Side-chain replacements in a minibinder directed at a RusA family endonuclease

The starting design is a 90-residue minibinder of helices and strands for which modelling finds no dependable placement on its target, a RusA family crossover junction endodeoxyribonuclease from Nitrospirota.

Target sequence: MSAQELFLTLPIPPSINHQYATVNGRRILSSKGRHYKTTVAQLIMSTLTSSSLRSVLLENLHTHTLTLSVWFYFTSALRRDIDGGLKIAQDAICNAMEINDNRITTLHLYKAIDKDSPRMECALSIVQSSPLSRQKRKTAQRQSSQPSHFPFHRTRQ

Starting design: MEEIEIIEFTFTLEEYLKMKEGILLGIYQFKQEAKDDDDEPSVELLVGGKKHRIKNPVSFLRIMDKAIEENAKKDSKIKSFELIFTRKKK

Predicted complex (target, then binder):
């Protein structure tokens, strides 16, 4: 765990046909979709509770624009729609982290074959601001001010 | 007239340190279920008599970290914590 990136190894999400069900004309999460999101949340909570860097990481992830990188490792060359699994995984991560998904401004998506270890590796990382980048968005971004509503303000006596 | 369901969960610091992942997951699941079924779910945490509204498991973790840190620095030791889950009952 670093102070600038949350790295997760997740199970491959269920197929899009099994993520949602239609009930009374509405699309809701199926039991498999709910289980996947709970599994993601559990892995995130385990990662955060085991890290001494979590306070700095959480501050960074909540105050910066973000990049999400995803590596799908499938067992075979079977054609899989990787954006179908991407949505539920991104929703699960953002929900568990309480991050609005509109703060993810860059997405990197990769696909590979690994017969022995099917998995989805995810990295949620900050986009480092430079003075020049900040000039483009200085009125829309308050890196140190917005998170001041969080109770992580440390008071030293 | 509306009925309100209230679930209270009290824990010590020792219990928190052993169960924090489970407690975080419980908060997550309550919020997810309430989102699907009911409006107006509420989670509150009492720390030394002060109420904190818990928006999500991450904010709970941050509040607990701060409380433990301050408890270690002060002569007054908080021995127990209470989570209060509230939702409208249909």
């Amino acid at each position: 765990m670093s102070a600038q990136e949350l790295f997760l190894t997740l199970p491959i999400p269920p197929s899009i046909n099994h993520q949602y069900a239609t009930v009374n004309g509405r699309r809701i999460l199926s039991s498999k979709g709910r289980h996947y999101k709970t599994t993601v949340a559990q892995l995130i909570m385990s990662t955060l509770t085991s890290s001494s860097l979590r306070s700095v990481l959480l501050e960074n992830l909540h105050t910066h624009t973000l990049t999400l990188s995803v590596w799908f490792y499938f067992t075979s060359a079977l054609r899989r729609d990787i954006d179908g699994g991407l949505k539920i995984a991104q929703d699960a991560i953002c929900n568990a982290m309480e991050i609005n998904d509109n703060r993810i401004t860059t997405l990197h998506l990769y696909k590979a074959i690994d017969k022995d270890s099917p998995r989805m590796e995810c990295a949620l990382s900050i986009v480092q601001s430079s003075p020049l980048s900040r000039q483009k968005r200085k009125t829309a971004q308050r890196q140190s001010s917005q998170p001041s509503h969080f109770p992580f303000h440390r008071t030293r006596q | 007239m509306e009925e309100i369901e209230i679930i209270e969960f009290t824990f010590t610091l020792e219990e928190y340190l052993k169960m924090k992942e489970g407690i975080l997951l419980g908060i997550y699941q309550f919020k997810q279920e309430a989102k699907d079924d009911d409006d107006e779910p509420s989670v509150e945490l009492l720390v030394g008599g002060k109420k904190h509204r818990i928006k999500n498991p991450v904010s709970f973790l941050r509040i607990m970290d701060k409380a433990i840190e301050e408890n270690a620095k002060k002569d007054s030791k908080i021995k127990s914590f209470e989570l209060i889950f509230t939702r409208k009952k249909k």

All structures and binding effects described here are inferred by computation, not observed. Each mutant is made from and compared with the template, meaning the best design so far.

1. In the mutant carrying Leu24 to Tyr, in the binder's first helix, the predicted hold on the target is weaker. An aliphatic side chain gives way to a larger, more polar ring, but neither design docks reliably enough for contacts to explain the loss. Leu24 stays.

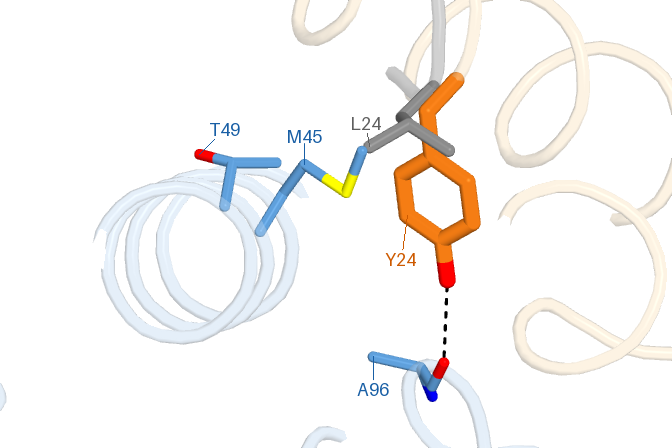
Leu24 to Tyr, with the old side chain in gray, the new one in orange, and target residues Met45, Thr49 and Ala96 in blue. Each close-up shows one of several predicted models, with close polar atoms joined by dashes; the text counts only contacts that most of the models share.

2. With Tyr28 to His in the first helix and Glu69 to Asn in the second, the binder is expected to underperform the template. The pair shrinks an aromatic ring and removes a negative charge. Placement remains uncertain, neither replacement can be blamed individually, and both are dropped.

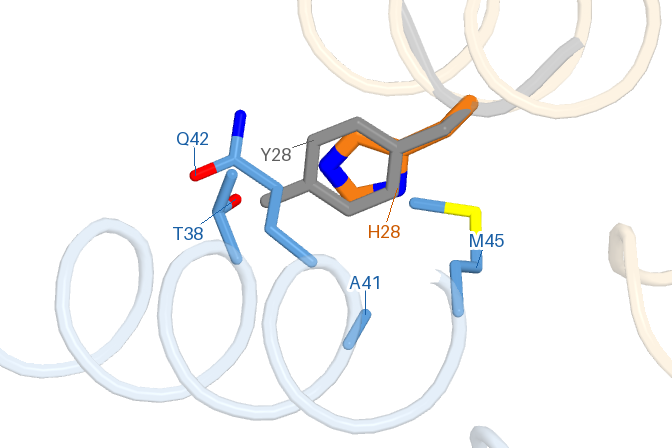
Tyr28 to His near target Thr38, Ala41, Gln42 and Met45, with the old binder laid onto the new pose.

3. Gln32 to Ser, in the first helix: essentially no change in predicted binding. The glutamine had no defined partner, and the shorter serine makes no lasting contact with the target. The starting design remains the template.

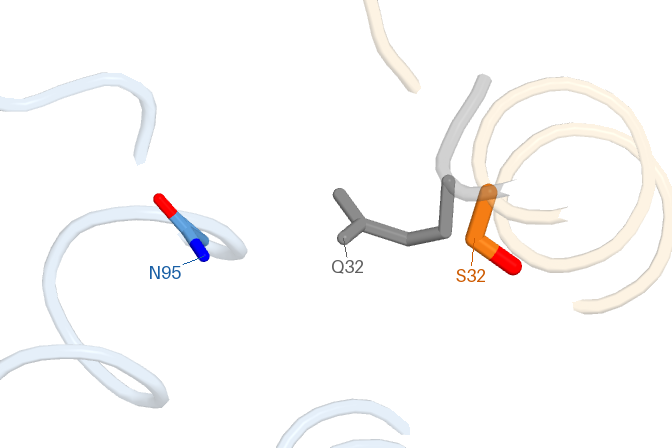
Gln32 to Ser, shown with target Asn95.

4. The modelled interface after Tyr28 to Phe and Gln32 to Leu is plausibly less stable. These replacements strip polar groups from successive turns of the first helix. The more hydrophobic surface still finds no settled position, so contacts offer no explanation, and neither change is kept.

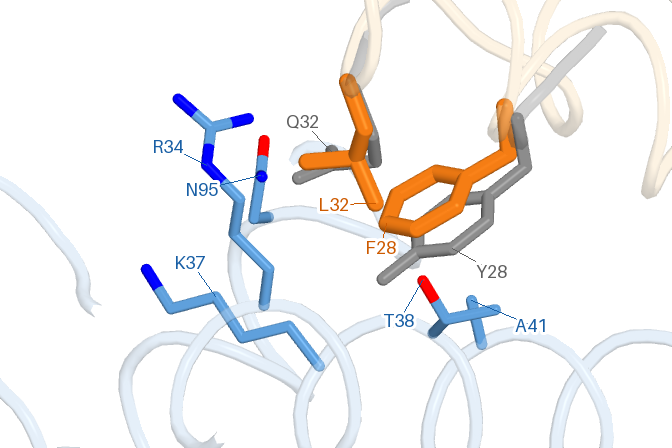
Tyr28 to Phe and Gln32 to Leu near target Arg34, Lys37, Thr38, Ala41 and Asn95, with the old binder laid onto the new pose.

5. In the mutant combining Gln32 to Glu in the first helix with Asp65 to Ser in the second, the predicted hold on the target is far stronger. The binder now takes up a defined position, in which Glu32 hydrogen-bonds to target Asn95 and Ser65 has no persistent partner. Glutamate keeps the reach of glutamine and is a good acceptor for an asparagine amide, which may help to locate the helix. Losing Asp65 could also matter, however, so the credit belongs to the pair. This mutant becomes the template.

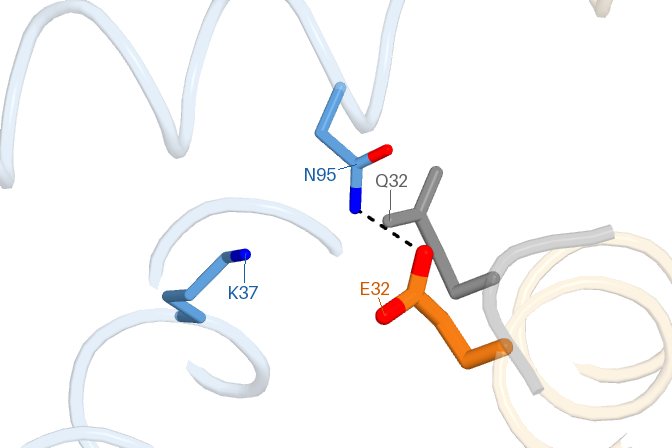
Gln32 to Glu beside target Lys37 and Asn95, with the old binder laid onto the new pose.

6. With Ser59 to Gly in its second helix, the binder is expected to fall far short of the template. Neither residue consistently touches the target, yet the binder shifts, and target Met45 loses binder Pro57 while gaining Tyr28. Glycine favors helices poorly and may loosen the turn that presents Pro57. Ser59 is retained.

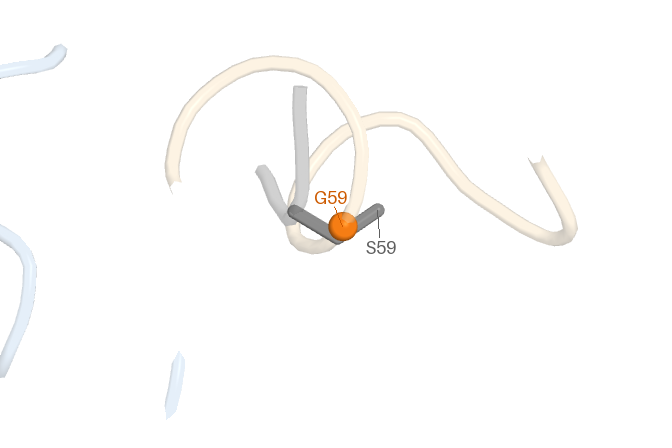
Ser59 to Gly, with no target residue near enough to be drawn.

7. Asn56 to Ser, in the loop before the second helix: a much worse binder by prediction. Asparagine rests against target His62 and Glu98, whereas serine keeps only Glu98, adding a hydrogen bond to it. As the binder moves, its Leu24 meets target Thr49, and its Tyr28 meets Met45 and hydrogen-bonds to Asn95. Binder Leu25, Lys31 and Pro57 meanwhile lose their packing against Ala41, Glu98 and Leu48, respectively. The longer asparagine probably helps set an orientation worth more than the new hydrogen bonds, and it stays.

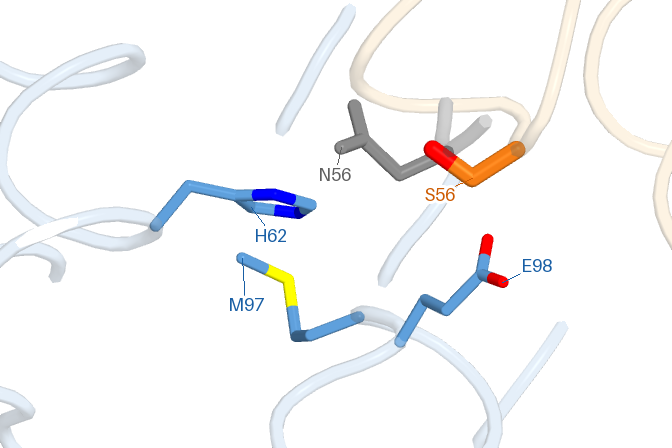
Asn56 to Ser, shown with target His62, Met97 and Glu98.

8. The modelled interface after Phe85 to Tyr, in the fourth strand, is plausibly about as stable as before. Although the binder shifts, neither ring engages the target steadily, which may be why the added hydroxyl matters little. The template keeps Phe85.

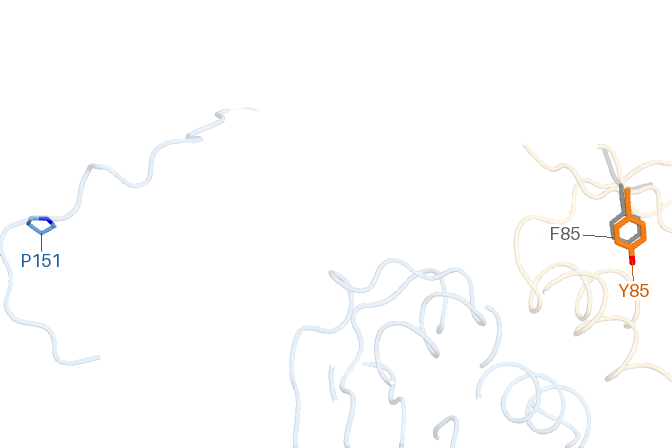
Phe85 to Tyr, shown with target Pro151.

9. In the mutant with Ile4 to Trp in the first strand and Ile23 to Met in the first helix, the computed hold on the target is far weaker. Neither isoleucine has a regular target partner, yet the mutant no longer docks reliably. Disturbed packing within the binder is possible, but the contacts do not establish a cause. Both isoleucines remain.

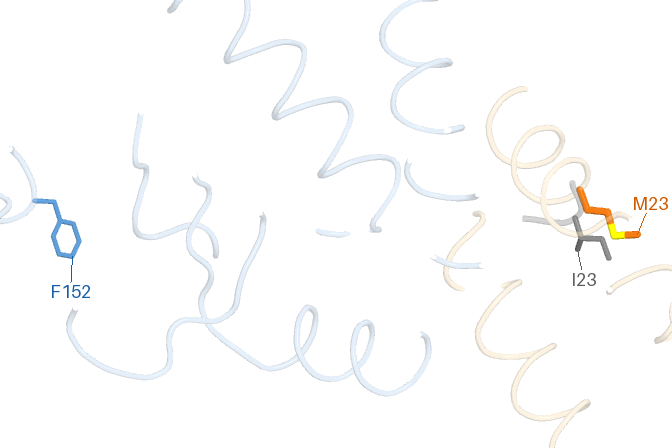
Ile23 to Met, shown with target Phe152.

10. When His52 to Phe in the third strand accompanies Ser65 to Asp in the second helix, the binder is predicted to underperform the template by a wide margin. Position 52 has no stable target contact before or after. The restored Asp65 forms a salt bridge with target Arg54, which in the shifted complex also touches binder Leu61 and lies close to the like charge of binder Lys20. Binder Tyr28 gains a hydrogen bond to Asn95, but Glu21, Leu25 and Lys31 lose their packing against target Met45, Ala41 and Glu98, respectively. The salt bridge may draw the binder into a poorer arrangement, although an effect of Phe52 cannot be excluded. Both replacements are discarded.

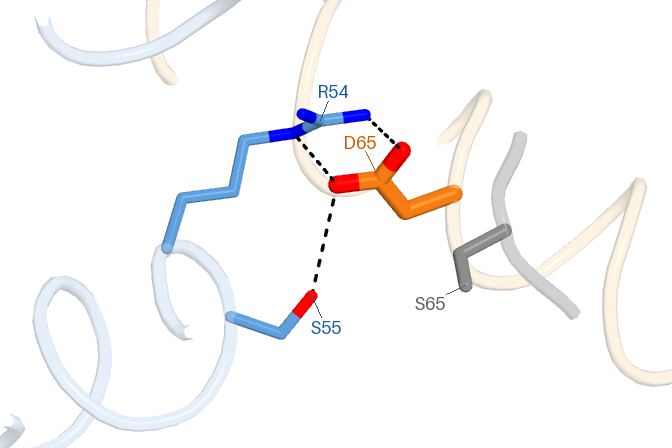
Ser65 to Asp, shown with target Arg54 and Ser55.

11. Lys31 to Glu in the first helix, with Glu82 to Phe in the fourth strand: a far worse predicted binder. Lys31 lies against target Glu98 and forms a salt bridge with it, while Glu82 has no steady partner on the target. The mutant loses its defined placement. Repulsion between Glu31 and target Glu98 is a likely reason, though the charge reversal is not tested alone. The template is unchanged.

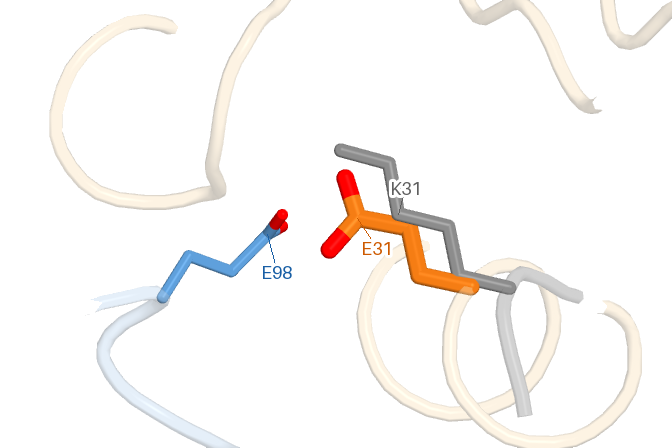
Lys31 to Glu beside target Glu98, with the mutant laid onto the template's pose.

12. The modelled interface after Lys20 to Arg and Tyr28 to Thr, both in the first helix, is plausibly much less stable. In the template, Lys20 leans on target Thr49 and Tyr28 covers target Ala41 and Ala96. The mutant cannot be placed with confidence. Arginine preserves the charge, whereas the small, branched threonine is unlikely to span both alanines, making it the likelier but unproven cause. Neither is adopted.

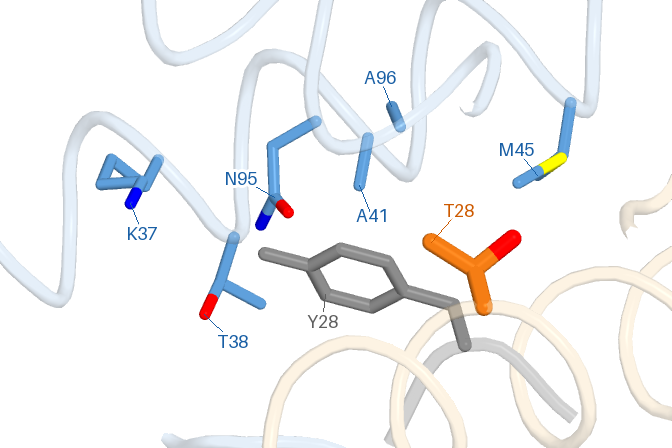
Tyr28 to Thr among target Lys37, Thr38, Ala41, Met45, Asn95 and Ala96, with the mutant laid onto the template's pose.

13. In the mutant pairing Tyr28 to Leu with Leu61 to Phe, one in each helix, the predicted hold on the target is far weaker. Tyr28 had covered the two target alanines and Leu61 had nestled against target Leu48, but no reliable arrangement survives. Leucine may be a poor substitute for a flat ring, or phenylalanine may crowd a site suited to leucine. The effects cannot be separated, and both original residues stay.

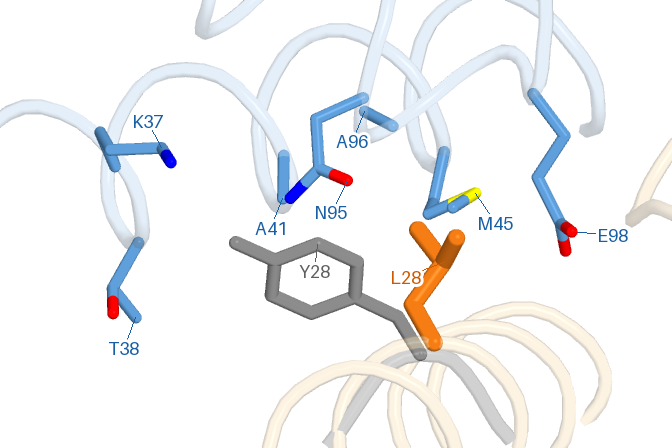
Tyr28 to Leu near target Ala41, Met45, Asn95, Ala96 and Glu98, with the mutant laid onto the template's pose.

14. With Tyr28 to Phe as its only replacement, the binder is expected to trail far behind the template. Phenylalanine keeps the ring that lay over target Ala41 and Ala96, yet the docking becomes uncertain, which points to the hydroxyl. The contacts do not show why: Tyr28 has no hydrogen bond to the target in the template, and its bond to Asn95 appears in mutants 7 and 10, which both fare poorly. Tyrosine is kept.

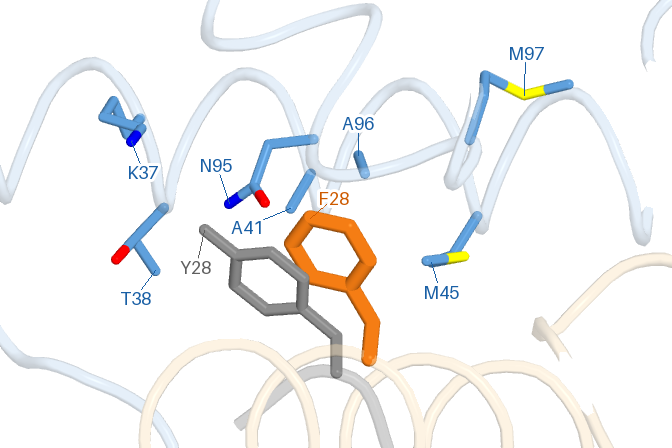
Tyr28 to Phe near target Ala41, Met45, Asn95, Ala96 and Met97, with the mutant laid onto the template's pose.

15. Gln29 to Ser, in the first helix: a much poorer binder in the computation. Gln29 makes no sustained target contact, so the mutant's loss of a settled position has no direct explanation at the interface. Serine's lower helix propensity might unsettle the segment bearing Tyr28 and Glu32. Gln29 remains.

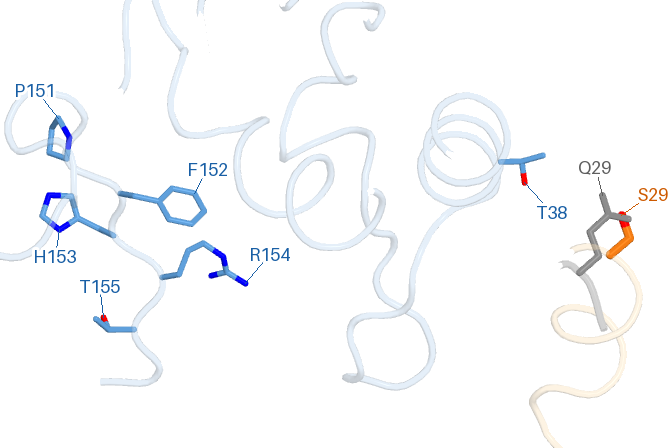
Gln29 to Ser, shown with target Thr38 and Pro151 through Thr155.

16. The modelled interface after Leu25 to Met, in the first helix, is plausibly more stable. Leucine touches target Ala41 and Gln42, and methionine keeps both while extending to Met45. The binder shifts, its Glu21 gaining a hydrogen bond to target Gln42 as its Lys35 loses one to Asn95. The longer, unbranched side chain probably follows the surface of the target helix more closely. This replacement is carried forward.

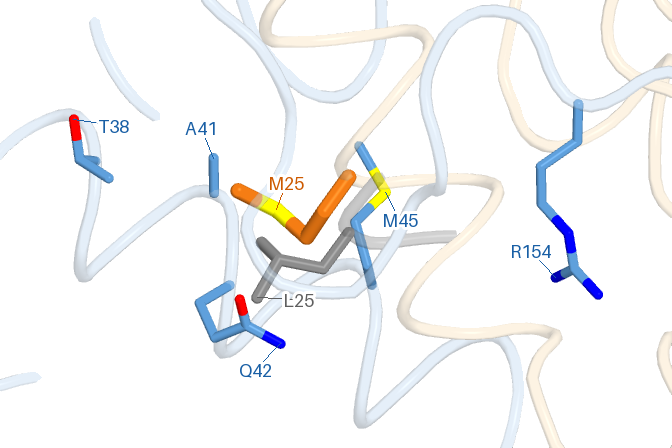
Leu25 to Met among target Thr38, Ala41, Gln42, Met45 and Arg154.

The best design overall is mutant 16, which carries Leu25 to Met, Gln32 to Glu and Asp65 to Ser. Its interface is modelled with confidence, and it is predicted to bind far better than the starting design.

Final sequence: MEEIEIIEFTFTLEEYLKMKEGILMGIYQFKEEAKDDDDEPSVELLVGGKKHRIKNPVSFLRIMSKAIEENAKKDSKIKSFELIFTRKKK

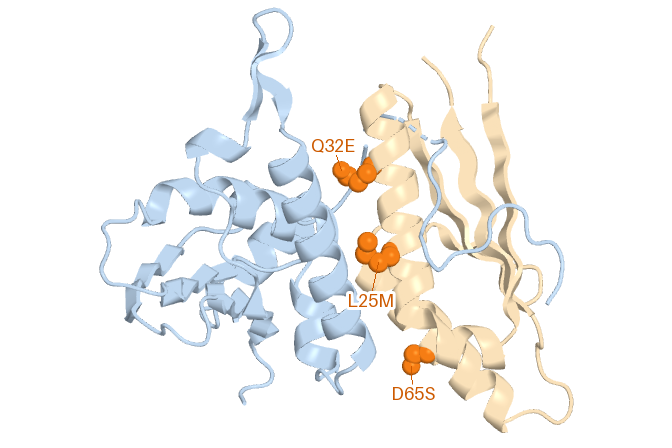
The whole final complex, with the target in pale blue, the binder in pale orange and the side chains that differ from the start as orange spheres.

The predictions favor a binder that covers the target's helical surface around Ala41, Met45, Leu48 and Ala96 with largely nonpolar side chains. On the binder's first helix, this means aliphatic Leu24 against Met45, flexible Met25 across Ala41, Gln42 and Met45, and Tyr28, with its hydroxyl, over the alanines. On the second, Pro57 meets target Met45, Leu48 and Met97, Val58 meets Leu58 and His62, and Leu61 meets Leu48 and Thr49. Binder Ile7 adds contact with target Phe152 and His153.

Around this patch, the favored design offers complementary polar groups: Lys31 for target Glu98, Asn56 for His62 and Glu98, and Glu32 for Asn95, the last introduced together with a neutral serine at binder position 65. Binder Glu21, Asp36 and Arg62 pair with target Gln42, Arg34 and the Leu58 backbone, respectively, although no mutant tests them.

The predictions disfavor replacing binder Tyr28, shortening Asn56 or Gln29 to serine, and placing glycine at position 59. Acidic residues at positions 31 and 65 are also suspect, on the weaker evidence of paired replacements. A new hydrogen bond or salt bridge need not improve predicted binding when it comes at the cost of established packing.